# Nanobody variants against a Corynebacterium threonine/serine exporter family protein

The target is a threonine/serine exporter family protein from Corynebacterium.

Target sequence, possibly a single domain: MADNHVEFAQEANTALRFGMLLLSAGASSYRVIRAVKRCARSLGFDKADALVGFNTISCTFHHGEEFRTVSPRW

Starting nanobody (VHH), numbered sequentially along the chain: QVQLQESGGGLVQPGGSLRLSCTASESSFNFVAMGWYRQISGKERELVARITFETGRTDYSDSVKGRFTITRDNTKNTVYLQMNSLKRGDTAVYYCNAMGPGGRDLEDIWGQGTQVTVSS

Folding the sequences together gives this model.
Amino acid sequence: MADNHVEFAQEANTALRFGMLLLSAGASSYRVIRAVKRCARSLGFDKADALVGFNTISCTFHHGEEFRTVSPRW
Amino acid sequence: QVQLQESGGGLVQPGGSLRLSCTASESSFNFVAMGWYRQISGKERELVARITFETGRTDYSDSVKGRFTITRDNTKNTVYLQMNSLKRGDTAVYYCNAMGPGGRDLEDIWGQGTQVTVSS
Repeated sequence: MADNHVEFAQEANTALRFGMLLLSAGASSYRVIRAVKRCARSLGFDKADALVGFNTISCTFHHGEEFRTVSPRW
Repeated sequence: QVQLQESGGGLVQPGGSLRLSCTASESSFNFVAMGWYRQISGKERELVARITFETGRTDYSDSVKGRFTITRDNTKNTVYLQMNSLKRGDTAVYYCNAMGPGGRDLEDIWGQGTQVTVSS
């Protein structure tokens, strides 16, 4: 049985990175959330939830019964 | 601007094989994924195969699993679709797609399409 936690870690970081790129480019919170969800589905996740704060985001990615919450470092 | 260059379509008999290729004009673009969609006459465009750019994870529609294989060449931003055991129902215009950040949103970039015709 593969460890989905390890297998999807890079994909979660990729989705987060693209969300932060859009946020830094001036995208609205709604667009950033939508983009992270689209990105996550393309990377193999079942769904994603995002919280967009003042200068940051926090994302939770789901694959099967497992989930991972990530946020940008610093 | 990033453009997609497609090749490899054509006429083939049932049971035959074709290999499509698609190259992005810019190697430095931050793609999330590249892939192939098709439009069968009278139907909406549908996903055929997709590959994630950083990890190589693949996704296929049920109708092509086991017959089609998507691969990539990361150094050239190129993807290939190997289509084996072709059926008349695979006749369609095949479009290359790339998805990545552009401006303030994720953008889809589409090729011009290449015709695949499966006919005796």

All structures and binding outcomes described here are computed predictions, and none has been measured.

## 1. Positions 101, 103 and 104

The first variant alters the nanobody's CDR3, with valine in place of Pro101 and isoleucine in place of both Gly103 and Arg104. Initially, Pro101 rests on target Phe18, and Gly103 grazes target Leu22 and Ala25. Arg104 lies along target Ala25, Gly26 and Ala27, hydrogen bonding to the Ala25 backbone.

The modelled interface deteriorates, and the starting design remains the current lead. No reliable binding pose emerges, so the loss cannot be traced to a particular contact or mutation.

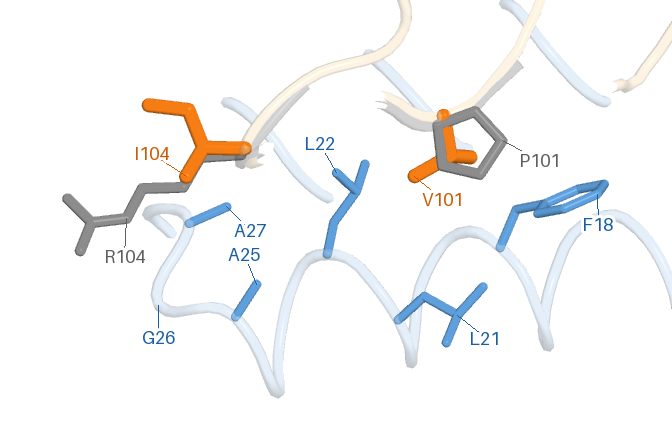
Isoleucine in place of Arg104 and valine in place of Pro101, with old side chains in gray, new ones in orange and target Phe18, Leu21, Leu22 and Ala25 to Ala27 in blue. The close-ups each come from a single predicted structure, whose polar contacts are dashed; the text goes by what most predictions agree on, which may be fewer bonds.

## 2. Positions 52, 99 and 103

This variant has alanine in place of Thr52 in CDR2, with leucine in place of Met99 and tyrosine in place of Gly103 in CDR3. Thr52 contacts target Leu43, Met99 lies against target Arg38, and Gly103 brushes target Leu22 and Ala25.

The modelled interface improves, and all three mutations are carried forward. Leu99 keeps the Arg38 contact, Ala52 only just reaches Leu43, and Tyr103 finds no consistent partner. Nearby, Pro101 gains contact with target Leu21. The loops may settle more favorably, but no single mutation can be credited.

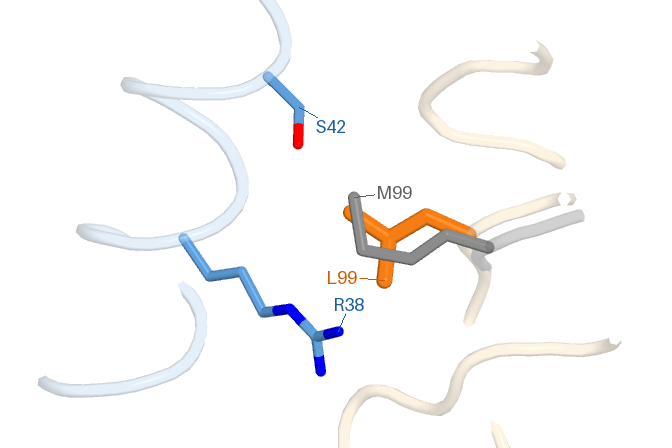
Leucine in place of Met99, beside target Arg38 and Ser42.

## 3. Position 50

The single mutation is glutamate in place of Arg50 in CDR2. In the current lead, this arginine rests on target Ser42 and hydrogen bonds to the backbone of target Arg41 and Ser42.

The modelled interface deteriorates sharply, so Arg50 stays. The variant cannot be placed on the target with confidence. A likely reason is that glutamate, shorter and oppositely charged, cannot donate the hydrogen bonds that arginine offers to backbone carbonyls.

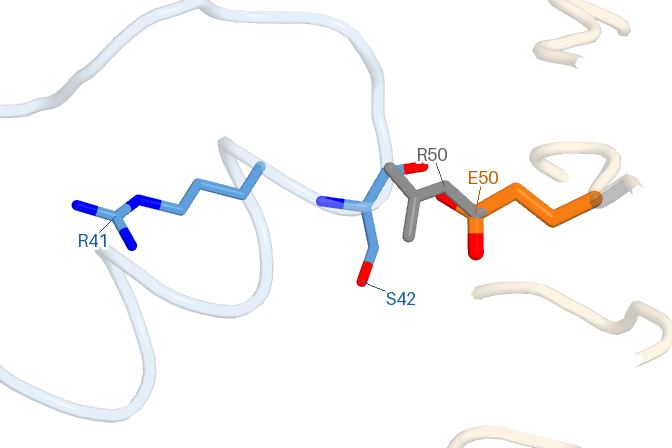
Glutamate in place of Arg50, with the variant superimposed on the earlier design's pose near target Arg41 and Ser42.

## 4. Positions 50, 101 and 106

Here the nanobody carries leucine in place of Arg50, phenylalanine in place of Pro101 and serine in place of Leu106. Arg50 bonds to the target backbone at Arg41 and Ser42, Pro101 touches target Phe18 and Leu21, and Leu106 sits among target Leu22, Ala35, Arg38 and Cys39.

A large deterioration of the modelled interface follows, and the variant is dropped. It has no dependable pose. Losing both the arginine's hydrogen bonds and the nonpolar bulk at 106 is plausibly costly, and the phenylalanine may also fit poorly.

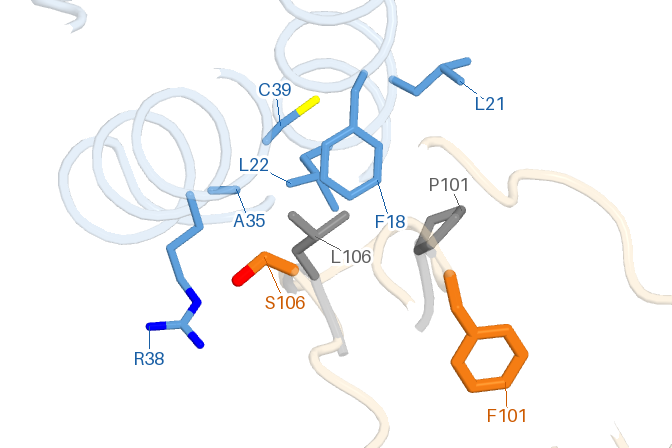
Serine in place of Leu106 and phenylalanine in place of Pro101, with target Phe18, Leu21, Leu22, Ala35, Arg38 and Cys39.

## 5. Positions 101 and 106

Methionine in place of Pro101 is paired with valine in place of Leu106. The proline meets target Phe18 and Leu21, and the leucine meets target Leu22, Ala35, Arg38 and Cys39.

The modelled interface is essentially unchanged, and the current lead stands. Met101 contacts Phe18 and Leu22, while Val106 touches Ala35 and Cys39 and makes a backbone hydrogen bond to Arg38. Binder Ala33 and Leu99 gain contacts around target Ser42, but Arg104 leaves target Gly26 and Ala27. These gains and losses may cancel.

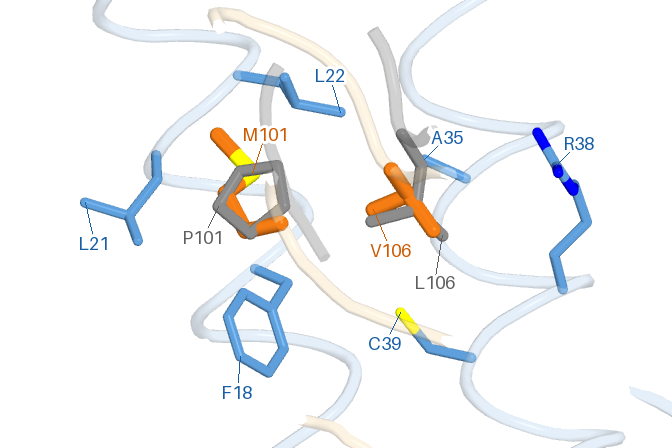
Valine in place of Leu106 and methionine in place of Pro101, with target Phe18, Leu21, Leu22, Ala35, Arg38 and Cys39.

## 6. Position 31

This variant has valine in place of Phe31, a CDR1 residue in only glancing contact with target Phe18.

The modelled interface deteriorates, leaving the current lead as it was. Val31 makes the same marginal contact, so the contacts do not explain the result.

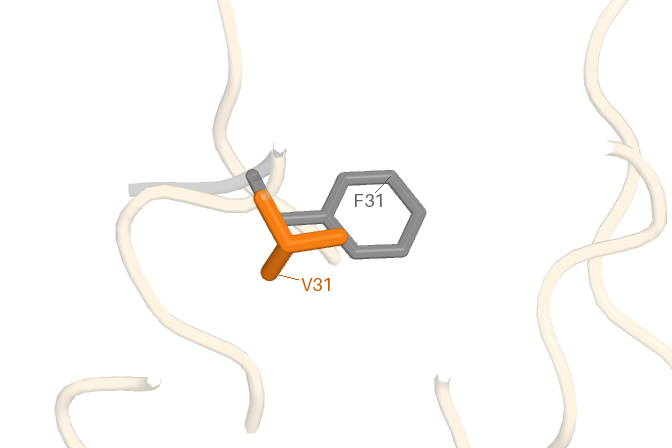
Valine in place of Phe31, with no target residue close enough to draw.

## 7. Positions 31 and 101

Valine in place of Phe31 is now combined with methionine in place of Pro101. Phe31 skims target Phe18, and Pro101 lies against target Phe18 and Leu21.

With this pair the modelled interface improves, and the variant becomes the current lead. Val31 has no lasting target contact, while Met101 spans Phe18 and Leu22. Binder Ala33 gains target Ser42, and Leu99 gains target Cys39 and Ser42, although Arg104 loses its hydrogen bond to target Ala25 and its contacts with Gly26 and Ala27. Flexible, nonpolar methionine plausibly suits this hydrophobic helix face. However, neither mutation brought a gain in its earlier setting, so the benefit appears to depend on the combination.

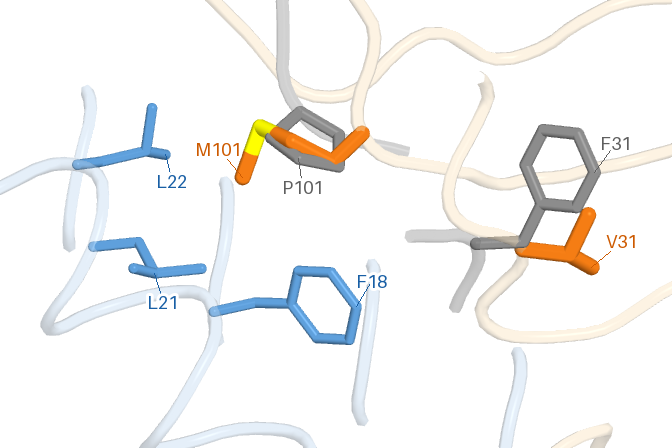
Methionine in place of Pro101 and valine in place of Phe31, with target Phe18, Leu21 and Leu22.

## 8. Positions 54 and 55

CDR2 receives tyrosine in place of Glu54 and asparagine in place of Thr55. Glu54 forms a hydrogen bond with target Thr14 and a salt bridge with target Arg17. Thr55 contacts target Gln10 and Glu11, hydrogen bonding to the latter.

The modelled interface deteriorates severely, and neither mutation is kept. No trustworthy pose is found. Uncharged tyrosine cannot replace the salt bridge, and together the mutations probably disrupt the polar network along this target helix.

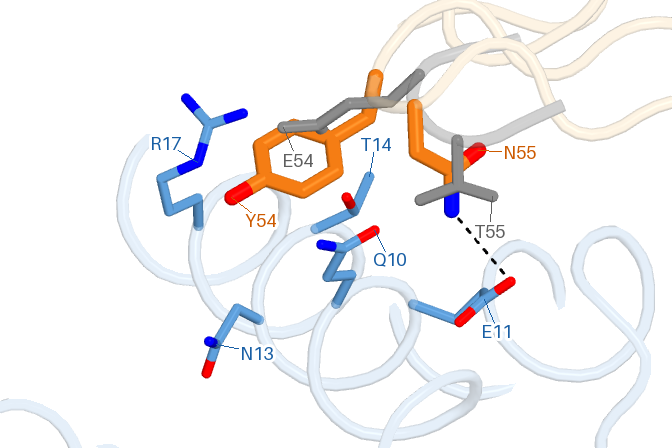
Tyrosine in place of Glu54 and asparagine in place of Thr55, near target Gln10, Glu11, Thr14 and Arg17.

## 9. Positions 54 and 55

The same sites take aspartate in place of Glu54 and tryptophan in place of Thr55. The glutamate engages target Thr14 and Arg17, and the threonine engages target Gln10 and Glu11.

Relative to the current lead, the modelled interface deteriorates, and the variant is set aside. Asp54 preserves both the hydrogen bond and the salt bridge, whereas Trp55 touches only Gln10. The lost bond to Glu11 is a plausible cause, though the shorter acid at 54 may contribute.

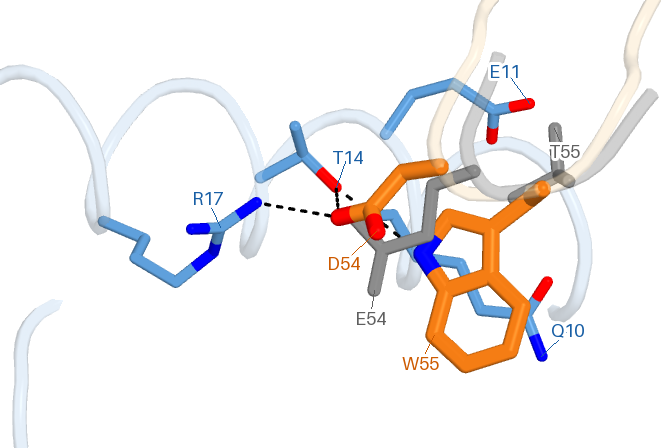
Tryptophan in place of Thr55 and aspartate in place of Glu54, near target Gln10, Glu11, Thr14 and Arg17.

## 10. Position 106

Valine in place of Leu106 is tested alone. In the current lead, this CDR3 leucine rests against target Ala35 and Cys39.

Little changes in the modelled interface, and leucine is retained. Val106 keeps both contacts and adds a backbone hydrogen bond to target Arg38, while binder Asp105 gains a salt bridge with target Arg34. The site seems to accept either aliphatic side chain, and the extra polar contacts bring no evident advantage.

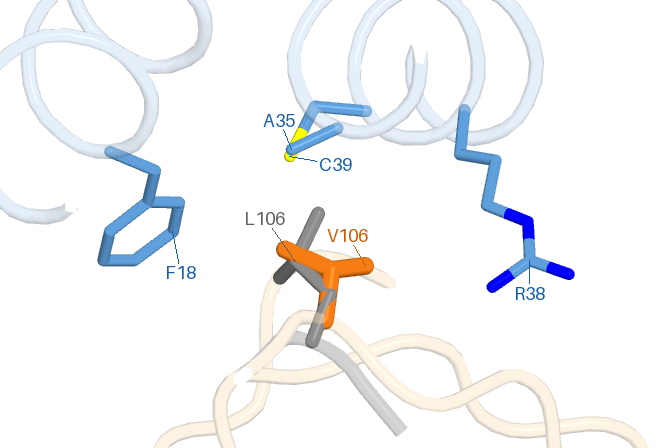
Valine in place of Leu106, with target Phe18, Ala35, Arg38 and Cys39.

## 11. Position 101

The mutation is phenylalanine in place of Met101, which lies across target Phe18 and Leu22.

The modelled interface deteriorates, so methionine stays. Phe101 touches the same residues, and binder Asp108 gains a salt bridge with target Arg38, so the contacts alone do not account for the decline. A rigid ring may adapt to this surface less well than a flexible chain.

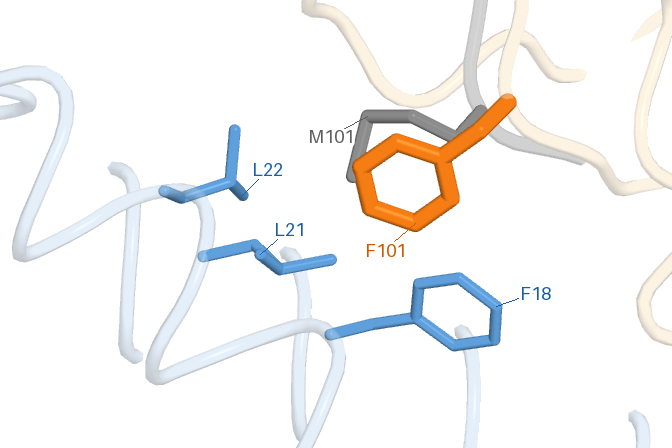
Phenylalanine in place of Met101, with target Phe18, Leu21 and Leu22.

## 12. Position 33

This variant has threonine in place of Ala33, a CDR1 residue that touches target Ser42.

The modelled interface improves, and Thr33 joins the current lead. It hydrogen bonds to Ser42 and nestles against both Ser42 and target Leu43. Binder Leu106 regains target Arg38, while Leu99 gives up Ser42. Threonine probably suits this mixed site because it offers a hydroxyl to the serine and a methyl group to the nonpolar surface next to it.

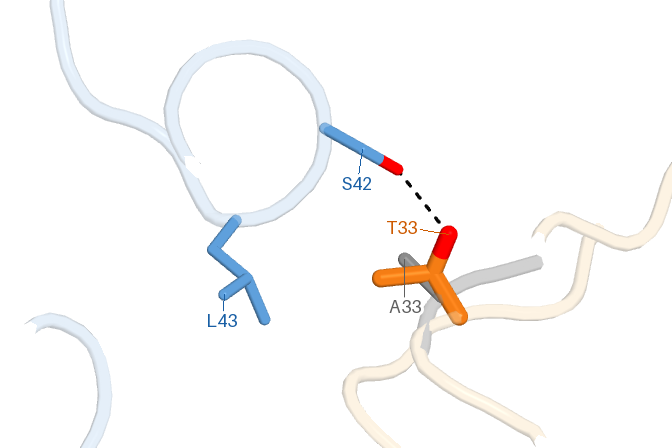
Threonine in place of Ala33, beside target Ser42 and Leu43.

## 13. Position 30

Also in CDR1, leucine is introduced in place of Asn30, which leans on target Phe18.

The modelled interface holds about level, and Asn30 is kept. Leu30 contacts the same ring and gains no other partner, suggesting that greater hydrophobicity here adds little.

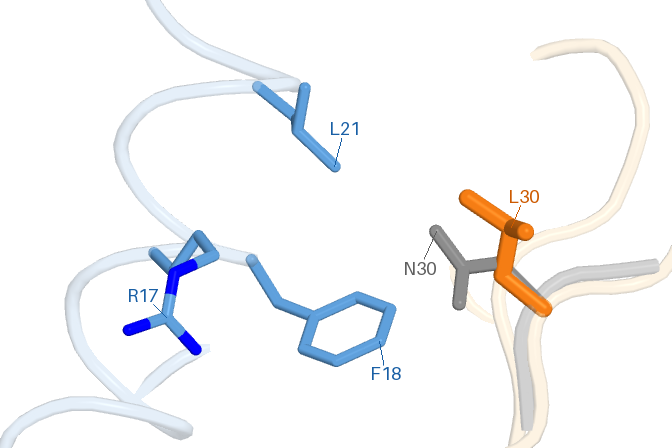
Leucine in place of Asn30, with target Arg17, Phe18 and Leu21.

## 14. Positions 29, 103 and 106

The variant combines leucine in place of Phe29, glycine in place of Tyr103 and valine in place of Leu106. Neither aromatic residue consistently touches the target, whereas Leu106 contacts target Ala35, Arg38 and Cys39.

The modelled interface neither improves nor deteriorates appreciably, and the current lead stands. Leu29 has no stable partner, Gly103 grazes target Leu22 and Ala25, and Val106 again touches Ala35 and Cys39 with a backbone bond to Arg38. Binder Asp105 and Asp108 gain salt bridges to target Arg34 and Arg38, and Met101 reaches target Leu21, but Arg104 loses its backbone bond to target Arg31. Tyr103 therefore seems dispensable, at least in this combination.

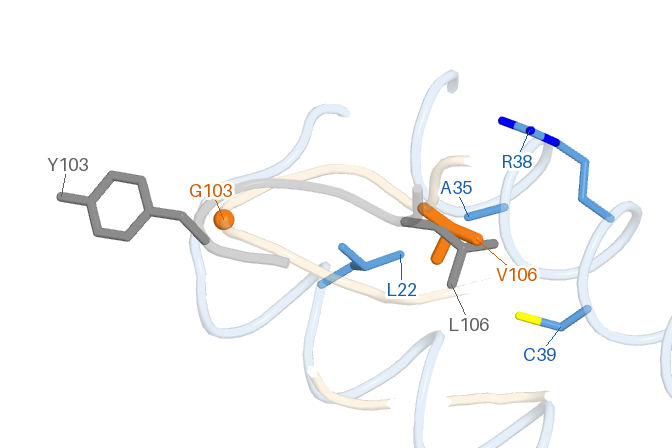
Valine in place of Leu106 and glycine in place of Tyr103, with target Leu22, Ala35, Arg38 and Cys39.

## 15. Position 29

Leucine in place of Phe29 is examined by itself. This CDR1 phenylalanine makes no persistent target contact.

The result is a comparable modelled interface, and the mutation is not adopted. Leu29 likewise lacks a partner. Binder Met101 gains target Leu21, Arg104 trades target Arg31 for Ala25 and Gly26, and Thr33 loses target Leu43. These indirect shifts appear to balance.

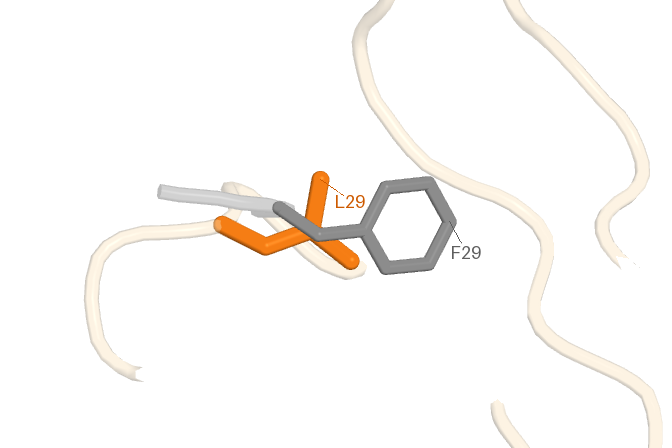
Leucine in place of Phe29, with no target residue near enough to show.

## 16. Positions 99, 105 and 106

CDR3 takes phenylalanine in place of Leu99, glutamate in place of Asp105 and proline in place of Leu106. Leu99 touches target Arg38, Asp105 forms a salt bridge with target Arg31, and Leu106 contacts target Ala35, Arg38 and Cys39.

The modelled interface deteriorates, and none of the three is kept. Phe99 reaches target Phe18, Arg38, Cys39 and Ser42, Glu105 maintains the salt bridge, and Pro106 meets target Phe18, Leu22 and Ala35. Binder Asn30 loses Phe18. Despite the wider contacts, the bulky ring may crowd its neighbors, or proline may strain the loop.

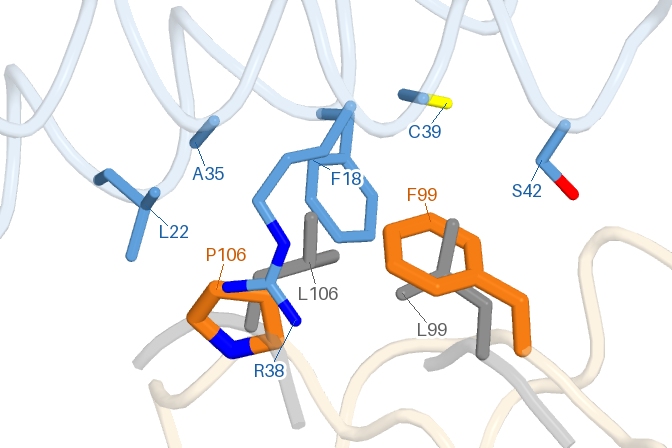
Proline in place of Leu106 and phenylalanine in place of Leu99, with target Phe18, Leu22, Ala35, Arg38, Cys39 and Ser42.

## 17. Positions 54, 99 and 105

This variant has glycine in place of Glu54, isoleucine in place of Leu99 and glutamate in place of Asp105. Glu54 bonds to target Thr14 and Arg17, Leu99 rests on target Arg38, and Asp105 pairs with target Arg31.

The modelled interface deteriorates greatly, and the current lead is retained. Gly54 makes no sustained contact, whereas Ile99 touches target Arg38 and Ser42 and Glu105 keeps its salt bridge. Among other shifts, binder Arg104 loses its backbone bond to Arg31. Removal of the acid at 54 is the most likely cause, although it is not tested alone.

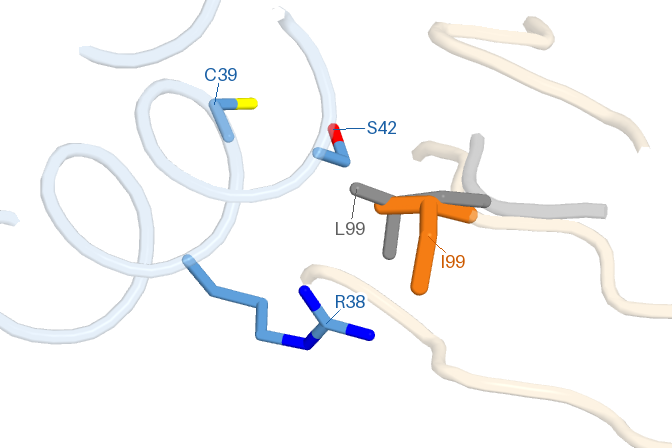
Isoleucine in place of Leu99, with target Arg38, Cys39 and Ser42.

## Final design and predicted preferences

The best design is variant 12, which differs from the start by Val31, Thr33, Ala52, Leu99, Met101 and Tyr103. Its modelled interface is greatly improved over the starting one and is predicted with moderate confidence.

Final sequence: QVQLQESGGGLVQPGGSLRLSCTASESSFNVVTMGWYRQISGKERELVARIAFETGRTDYSDSVKGRFTITRDNTKNTVYLQMNSLKRGDTAVYYCNALGMGYRDLEDIWGQGTQVTVSS

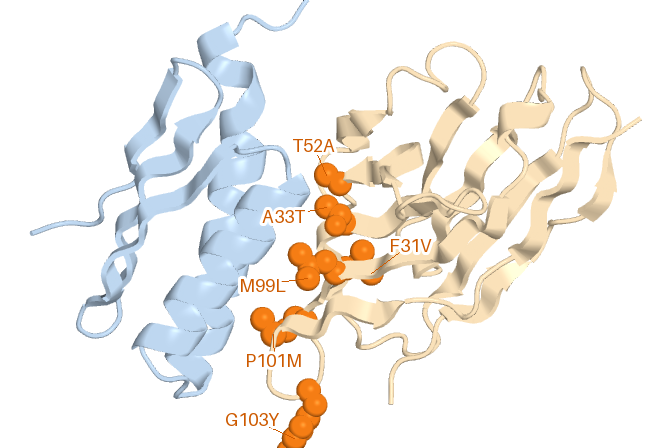
The final complex, with the target in pale blue, the nanobody in pale orange and side chains that differ from the start as orange spheres.

The predictions favor nonpolar contacts across target Phe18, Leu22, Ala35, Cys39 and Leu43. These come from binder Val32, a flexible methionine at 101 (beneficial alongside Val31), and leucine or valine at 106. At target Ser42, they favor a small hydroxyl-bearing residue at binder position 33, the only gain isolated to one mutation, and Arg50 as a hydrogen bond donor to the backbone.

Around this patch, the favored design matches polarity and charge. Binder Glu54 meets target Thr14 and Arg17, Thr55 meets target Glu11, Arg57 meets target Glu7, and Asp105 meets target Arg31, while Leu99 lies along target Arg38. Leucine at 29 or 30 is tolerated without benefit.

The predictions disfavor glutamate at 50, phenylalanine at 101 and valine at 31 on its own. They also disfavor combinations that remove Arg50 or the acid at 54, replace Thr55, or put serine or proline at 106. Additional contacts do not reliably help, and the modelled interface fares best with moderately sized side chains that leave the polar anchors intact.